# Binding a MarR-family transcription regulator with a small helical protein: questions and answers

The target is a DNA-binding transcriptional regulator of the MarR family, and the binder is a designed miniprotein of 64 residues.

Target sequence: MARHEDVLIALRQIIRATDLYSRKLSKVSGLTSPQLLIMQAISAHGEITMGDLANEVSLSQATITTILDRLEKRELVERKRGEQDKRRVYAHLTPAGDDIIDQAPTPLQDEFIERFDRLEDWEQSLILSSLQRVAAMMNAGDIDASPVLDLGAIDRAQPAVDMSSRREREANSFSKTDQK

Starting binder sequence: SSDEERERLRALAQRFFDRYFLLEDDIGERERRGESAEAIEALREKARLYRLIGMLLYERAERQ

This is the structural model for those sequences.
């Protein structure tokens, strides 16, 4: 088997593991995938302006506001106006929002971090460098649309009736255009 | 003028991605409330269409 085929197989396995994590978190949290995406983006920054959040996920501020209204009604997010420019609105997670994001460590994250931290420094560096090279090769210029394009394929793949058979079909097929 | 066309196509693609994102959220909320897959299927088809149109416009903008 050519090495590029082995690399693509490994990437698909990684993507599937992250997809399973996202679906698990959604089921536990009771959040939709768009809501989860927004909360994850806020969590990664701690506090973020509405403009920077919209740029982060490549959507309009109006769309972001619609989702934030729903999250604020559930008391998972709060918004505050800036002191210097009162047109600027900052979003941050409430303690309940933090709990959802922090409390849902998947087996993937916890097990991976534990295993990775036990590796020798040279192997940690090798893995990191390899992944950074792969990311660069995969045309980082298309990042703007990636989070939105990934959400729909993941969420629509799980009607309750087909969960087990769909997992087998997904494991046997390679990526579809819609997942990229 | 090529820069202007690129910006116009990107803006149009964003409008379809916005609609897609909001529609996916509506679908997710309906699923959480227990609505049937049949009741939601028309919305899923619309979401797939908006995503496809946004992707095609974005790709066309990148070729500018």
């Amino acid at each position: 088997m050519a090495r590029h085929e082995d690399v693509l197989i490994a990437l698909r396995q990684i993507i599937r593991a992250t997809d399973l994590y996202s679906r698990k978190l959604s089921k536990v949290s009771g959040l939709t995938s768009p809501q989860l995406l927004i909360m994850q983006a806020i969590s990664a920054h701690g506090e973020i302006t509405m403009g920077d959040l919209a740029n982060e996920v490549s959507l309009s501020q109006a769309t972001i506001t619609t989702i934030l209204d729903r999250l604020e009604k559930r008391e998972l997010v709060e918004r505050k106006r800036g002191e210097q420019d009162k047109r600027r609105v900052y979003a941050h997670l409430t303690p309940a929002g933090d709990d959802i994001i922090d409390q849902a460590p998947t087996p993937l994250q916890d097990e991976f971090i534990e295993r990775f931290d036990r590796l020798e420094d040279w192997e940690q560096s090798l893995i990191l460098s390899s992944l950074q090279r792969v990311a660069a090769m995969m045309n980082a210029g298309d990042i703007d649309a990636s989070p939105v394009l990934d959400l729909g394929a993941i969420d629509r793949a799980q009607p309750a009736v087909d969960m087990s058979s769909r997992r087998e079909r997904e494991a046997n097929s390679f990526s579809k255009t819609d997942q990229k | 003028s090529s820069d202007e066309e690129r910006e116009r196509l990107r803006a149009l693609a964003q409008r379809f991605f916005d609609r897609y994102f909001l529609l996916e959220d509506d679908i997710g909320e309906r699923e959480r409330r227990g609505e049937s897959a049949e009741a939601i299927e028309a919305l899923r088809e619309k979401a797939r269409l908006y995503r496809l149109i946004g992707m095609l416009l974005y790709e066309r903008a990148e070729r500018q």

Structures and binding outcomes alike are computed by a structure prediction model that judges the interface; none is measured.

The starting binder lays its first helix against the target. Binder Phe21 and Leu22 face a largely nonpolar patch that includes target Pro34, Leu37, Ile38, Leu59 and Ile67. Around it, binder Asp18 hydrogen-bonds to target Ser60 and Thr63, Asp25 and Glu29 hydrogen-bond to target Gln35, and Asp25 and Asp26 form salt bridges with target Arg70. Binder Arg32 sits over target Gly30, near the like-charged Arg74. Each design below changes the running best, which at first is this starting binder.

1. Would ordering phenylalanine in place of Glu24 and leucine in place of Tyr58 give me a better binder than I have now? Glu24, on the first helix, only grazes target Pro34, and Tyr58, on the second, has no steady contact. Yes, a better binder is predicted, and this design becomes the running best. Phe24 now packs against target Pro34, Leu151, Ala153 and Ile154, and binder Tyr20 also reaches Leu151. A nonpolar ring probably suits these neighbors better than a charged side chain, though the two replacements are not separated.

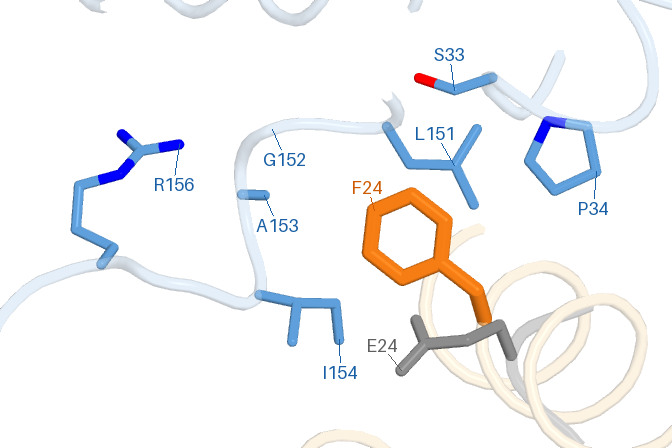
Phenylalanine (orange) in place of Glu24 (gray), with target residues including Pro34, Leu151, Ala153 and Ile154 in blue. In every panel, a dashed line is a polar contact in that particular model; a bond that most other predictions lack is treated as absent in the text.

2. Explain what glutamine in place of Arg10 and asparagine in place of Arg51 do to the binding of the binder. Arg10 touches nothing steadily, and Arg51, on the second helix, only brushes target Leu149. Together they are predicted to impair binding severely, so the running best stays. Neither new residue makes a steady contact. The binder shifts, and Tyr20 and Phe24 lose target Leu151 while Phe21 loses Val148. Those lost nonpolar contacts may account for the drop, but why these replacements cause the shift is not clear.

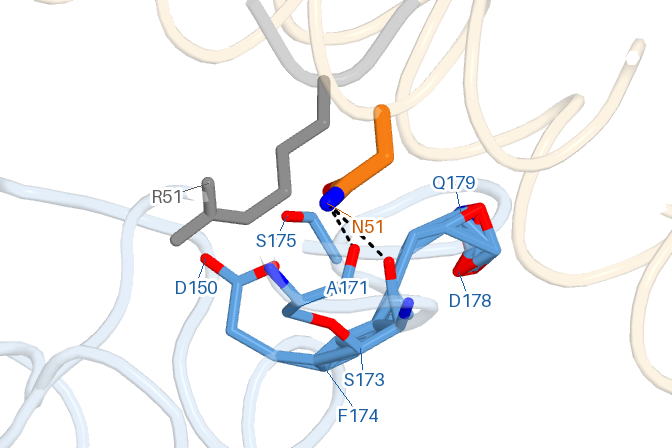
Asparagine in place of Arg51, with target residues including Asp150, Ala171, Phe174 and Gln179.

3. Does phenylalanine in place of Leu58 strengthen the binding of the binder to the target? Leu58 has no steady contact in the running best. No, binding is predicted to get weaker, and the replacement is dropped. Phe58 does gain a contact with target Asp142, but the binder shifts, and Tyr20 loses Leu151 while Phe21 loses Val148. The new contact, between a nonpolar ring and a charged residue, probably does not repay those losses.

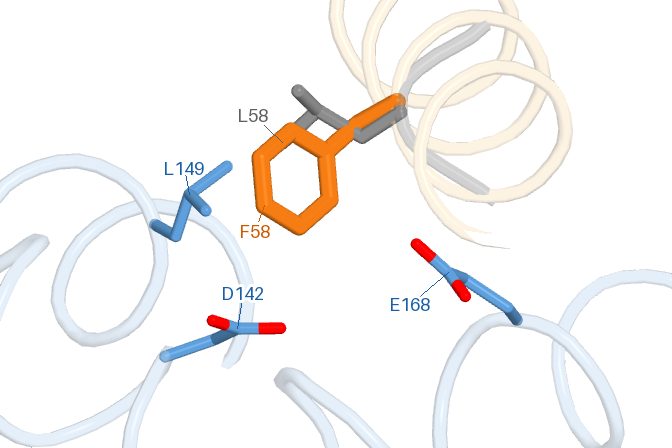
Phenylalanine in place of Leu58, the old binder laid onto the new pose, with target Asp142, Leu149 and Glu168.

4. Say what tyrosine in place of Phe24 and leucine in place of Glu29 do to the interaction with the target. Phe24 packs against target Pro34, Leu151, Ala153 and Ile154; Glu29 packs against Thr32 and hydrogen-bonds to Gln35. The pair is predicted to loosen the interaction greatly, and the running best stands. Tyr24 keeps Pro34 and Leu151 but loses the other two. Leu29 keeps Thr32 but loses Gln35, probably because its side chain cannot hydrogen-bond. How the two share the blame is unknown.

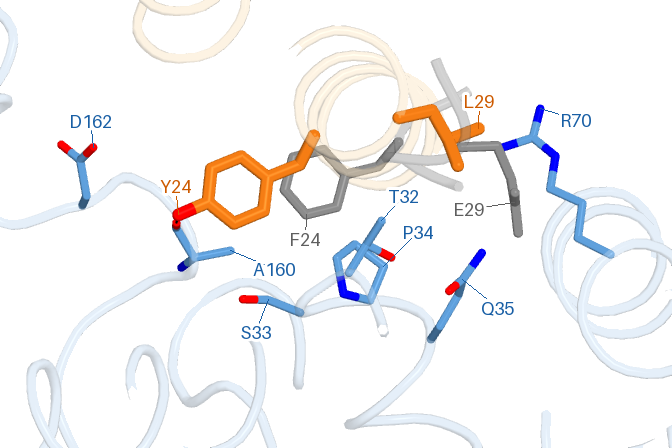
Tyrosine in place of Phe24 and leucine in place of Glu29, with target residues including Thr32, Pro34, Gln35 and Arg70.

5. Does glutamine in place of Arg10 improve complementarity at the interface with the target? Arg10 has no steady contact with the target. No, binding is predicted to be about unchanged, and the replacement is not carried forward. Gln10 makes no steady contact either, which probably explains the indifference. This single replacement also sheds light on design 2, built on the same running best: the heavy loss there most likely comes from asparagine at position 51, alone or in combination.

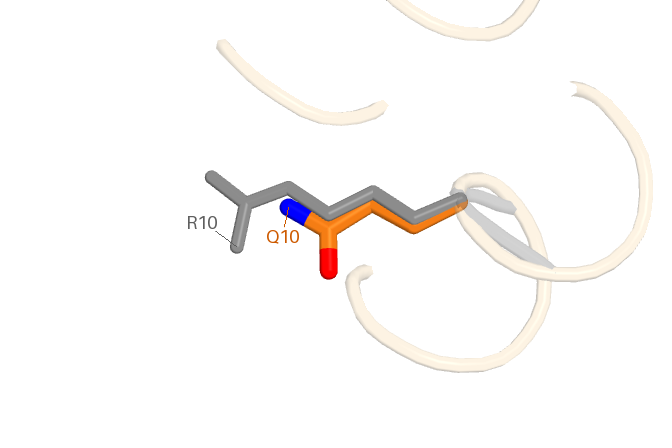
Glutamine in place of Arg10, the old binder laid onto the new pose, with no target residue close enough to be drawn.

6. With respect to the target, is the variant with glutamate in place of Asp25 and lysine in place of Arg32 predicted to bind more tightly than the running best? Asp25 is heavily engaged: it hydrogen-bonds to target Thr32 and Gln35, packs against Pro34 and Ile67, and forms a salt bridge with Arg70. Arg32 hydrogen-bonds to the backbone of Gly30, with Arg74 close by. No; binding is predicted to be far weaker, and the running best stays. The model settles on no reliable placement for this variant, so its new contacts cannot be read. Both replacements preserve charge, so charge alone does not seem to be enough; the longer glutamate may fit poorly where aspartate fits.

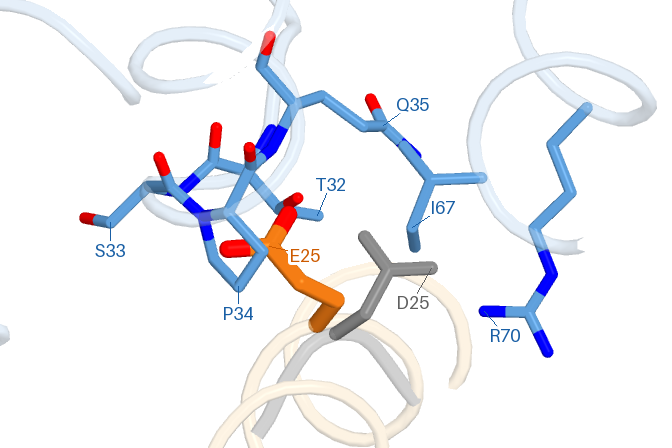
Glutamate in place of Asp25, the variant laid onto the earlier design's pose, with target residues including Thr32, Gln35, Ile67 and Arg70.

7. Would ordering methionine in place of Arg32 give me a better binder than I have now? Arg32 packs on target Gly30 and hydrogen-bonds to its backbone, but lies near the like-charged Arg74. Yes, a better binder is predicted, and methionine is carried forward. Met32 packs against target Ser26, Gly30, Leu31 and Thr32. An uncharged, nonpolar side chain probably gains by covering this loop without repelling Arg74.

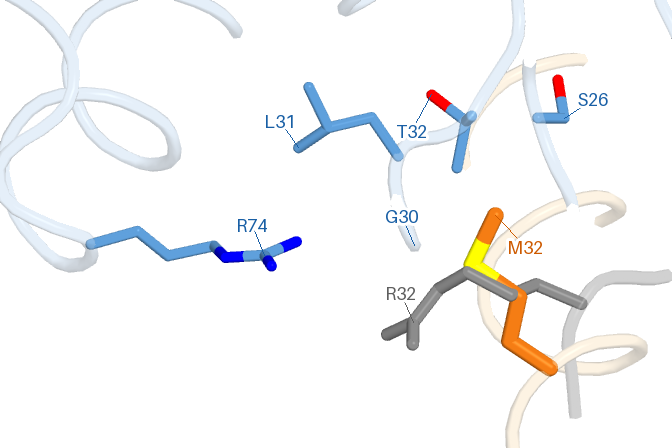
Methionine in place of Arg32, with target Ser26, Gly30, Leu31, Thr32 and Arg74.

8. Explain what lysine in place of Glu29 and glutamine in place of Arg44 do to the binding of the binder. Glu29 packs against target Thr32 and hydrogen-bonds to Gln35; Arg44, on the second helix, forms a salt bridge with Asp155 but also sits near Arg156. Together they are predicted to impair binding, and the running best is kept. Lys29 loses both of its predecessor's contacts and faces target Arg70, while Gln44 only grazes Arg156. Placing positive charge beside Arg70 is a likely part of the cost, though the effects are not separated.

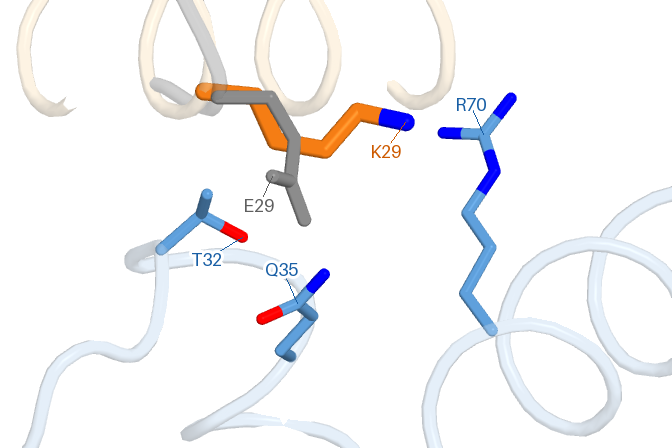
Lysine in place of Glu29, with target Thr32, Gln35 and Arg70.

9. Does glutamine in place of Met32, together with proline in place of Arg51, strengthen the binding of the binder to the target? Met32 packs against target Ser26, Gly30, Leu31 and Thr32, while Arg51 only brushes Leu149 and Gly152. No, binding is predicted to get much weaker, and neither replacement is kept. Gln32 holds on to Gly30 alone, and Pro51 has no steady contact. Proline tends to disrupt helices, so it may do harm even without touching the target; the share due to glutamine is unknown.

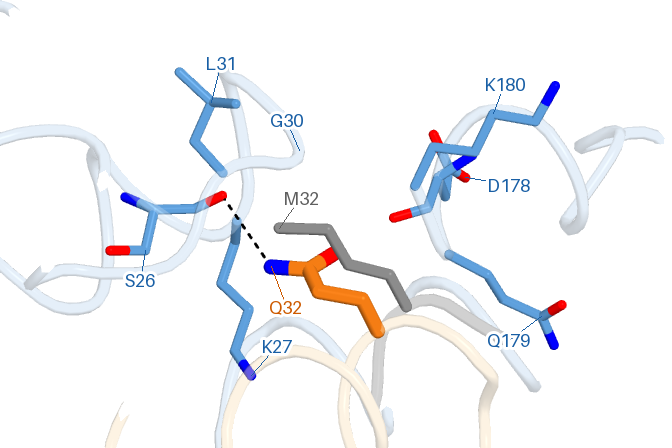
Glutamine in place of Met32, with target residues including Ser26, Gly30, Leu31 and Gln179.

10. Say what alanine in place of Arg10 and glutamine in place of Leu22 do to the interaction with the target. Arg10 touches nothing steadily; Leu22 packs against target Thr63, Thr66 and Ile67. They are predicted to loosen the interaction greatly, so the running best remains. No reliable placement emerges, and the new contacts stay unknown. The likelier culprit is polar glutamine replacing a nonpolar side chain in the heart of the interface, but this design alone cannot prove it.

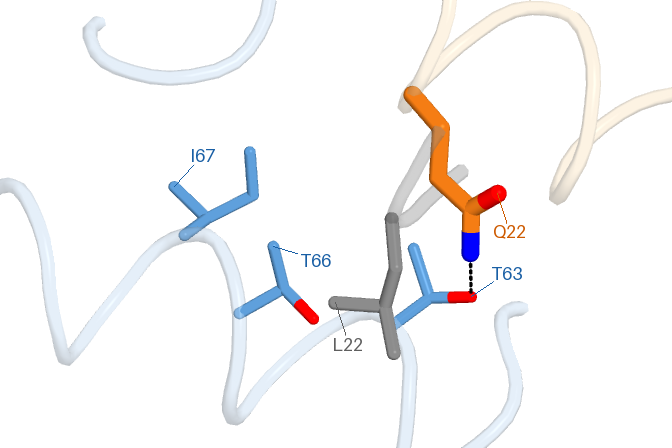
Glutamine in place of Leu22, with target Thr63, Thr66 and Ile67.

11. Do serine in place of Arg15 and leucine in place of Met32 improve complementarity at the interface with the target? Arg15 has no steady contact; Met32 packs against target Ser26, Gly30, Leu31 and Thr32. Yes, binding is predicted to improve, and both replacements are carried forward. Ser15 still touches nothing steadily, and Leu32 keeps Gly30, Leu31 and Thr32 but not Ser26. Tyr20 also loses a hydrogen bond to the backbone of Leu151. The contacts therefore do not explain the gain, though leucine keeps position 32 nonpolar.

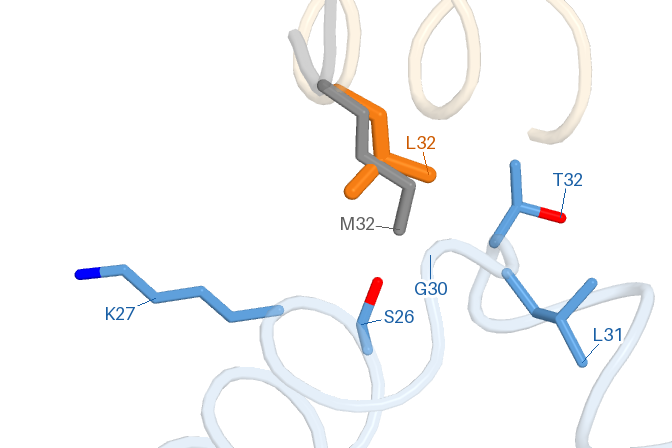
Leucine in place of Met32, the old binder laid onto the new pose, with target Ser26, Lys27, Gly30, Leu31 and Thr32.

12. With respect to the target, is the variant with tyrosine in place of Phe16 and phenylalanine in place of Leu58 predicted to bind more tightly than the running best? Neither old residue has a steady contact. No, binding is predicted to be essentially unchanged, and the running best stays. Neither new residue makes a steady contact, which fits the flat result. Phenylalanine at position 58 looked harmful in design 3, so its effect seems to depend on the rest of the binder.

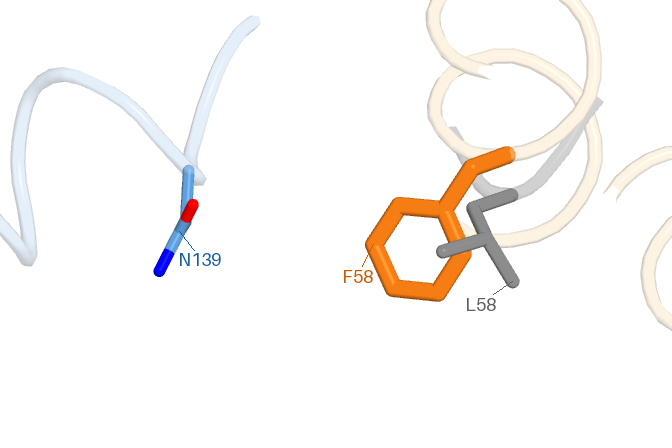
Phenylalanine in place of Leu58, with target Asn139.

13. Would ordering glutamine in place of Phe24 give me a better binder than I have now? In the current running best, Phe24 packs against target Pro34 only. No, an equivalent binder is predicted, and phenylalanine stays. Gln24 lightly touches Pro34 and Leu151. Phe24 probably has little left to lose here, having fewer contacts than when it was introduced.

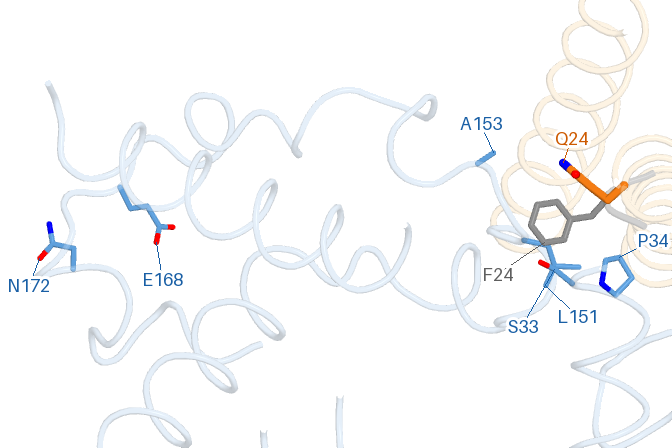
Glutamine in place of Phe24, with target residues including Pro34, Leu151, Ala153 and Glu168.

14. Explain what tyrosine in place of Leu22 does to the binding of the binder. Leu22 packs against target Thr63, Thr66 and Ile67. The replacement is predicted to impair binding severely, and leucine stays. Tyr22 still packs against both threonines and adds a hydrogen bond to Thr66, but it loses Ile67. The larger, more polar side chain probably suits this spot less well than leucine, and the added hydrogen bond does not make up for it.

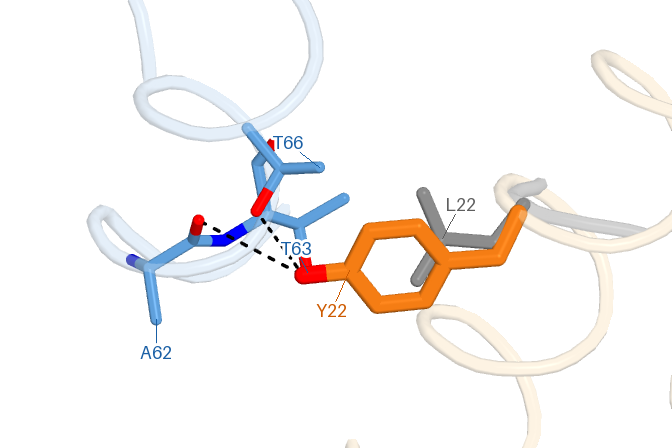
Tyrosine in place of Leu22, the old binder laid onto the new pose, with target Ala62, Thr63 and Thr66.

15. Does phenylalanine in place of Arg44 strengthen the binding of the binder to the target? Arg44 now only grazes target Glu168. No, binding is predicted to stay about the same, and the running best is retained. Phe44 packs against target Arg156, and binder Glu31 gains a salt bridge with that same arginine. Why these additions bring no benefit is not evident from the contacts.

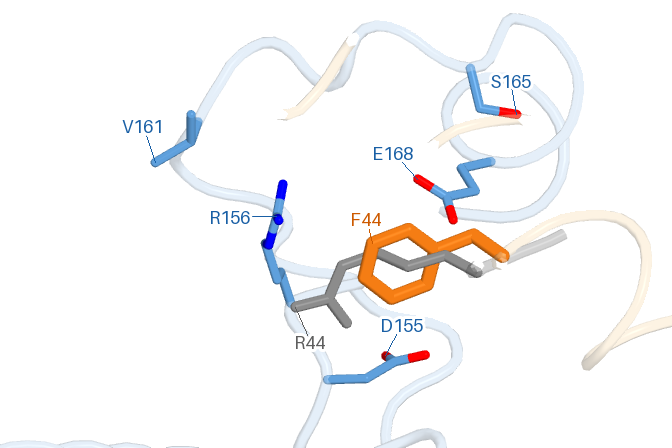
Phenylalanine in place of Arg44, with target Asp155, Arg156, Val161, Ser165 and Glu168.

The overall best is the binder from design 11, predicted to be far better than the start. It carries serine at 15, phenylalanine at 24, leucine at 32 and leucine at 58.

Final binder sequence: SSDEERERLRALAQSFFDRYFLLFDDIGERELRGESAEAIEALREKARLYRLIGMLLLERAERQ

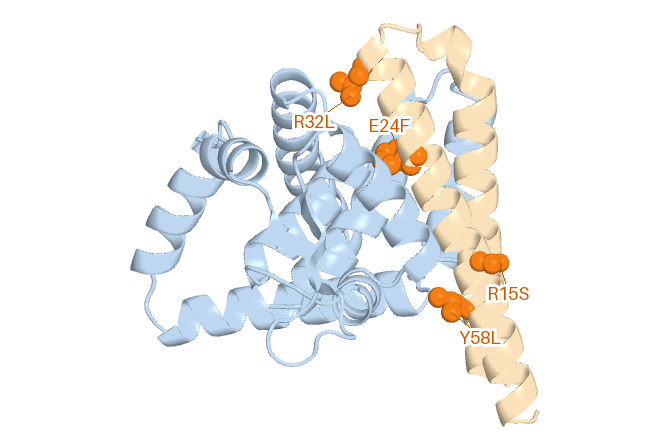
The whole final complex, target pale blue and binder pale orange, with the side chains that differ from the start as orange spheres.

What does this target want from a binder? The predictions favor a first helix with a nonpolar center and acidic residues around it. Phe21 covers target Pro34, Leu37, Ile38, Leu59 and Ile67, though no replacement tests it. Position 22 wants leucine: tyrosine alone is predicted to be very costly, and glutamine fares badly too, if in company. Position 32, over the target loop at Gly30 to Thr32, favors methionine or leucine over arginine; lysine and glutamine appear only in pairs predicted to be far weaker.

Among the acidic residues, Asp25 and Asp26 pair with target Arg70, and Asp25 and Glu29 hydrogen-bond to Gln35. Keeping Asp25 and Glu29 is the safer course, since changes at either appear only in designs predicted to be weaker, always with a partner. Asp18, bonded to target Ser60, and Gln14, bonded to the backbone of Ser58, also belong to the final interface but are untested.

Position 24 is more tolerant, accepting phenylalanine or glutamine in the final setting. On the second helix, Arg51 seems best left alone despite its slight contact, though it was never changed by itself, whereas position 44 tolerates phenylalanine. Above all, the predictions favor avoiding positive charge near Arg70 or Arg74, and not trading the central leucine for a more polar side chain.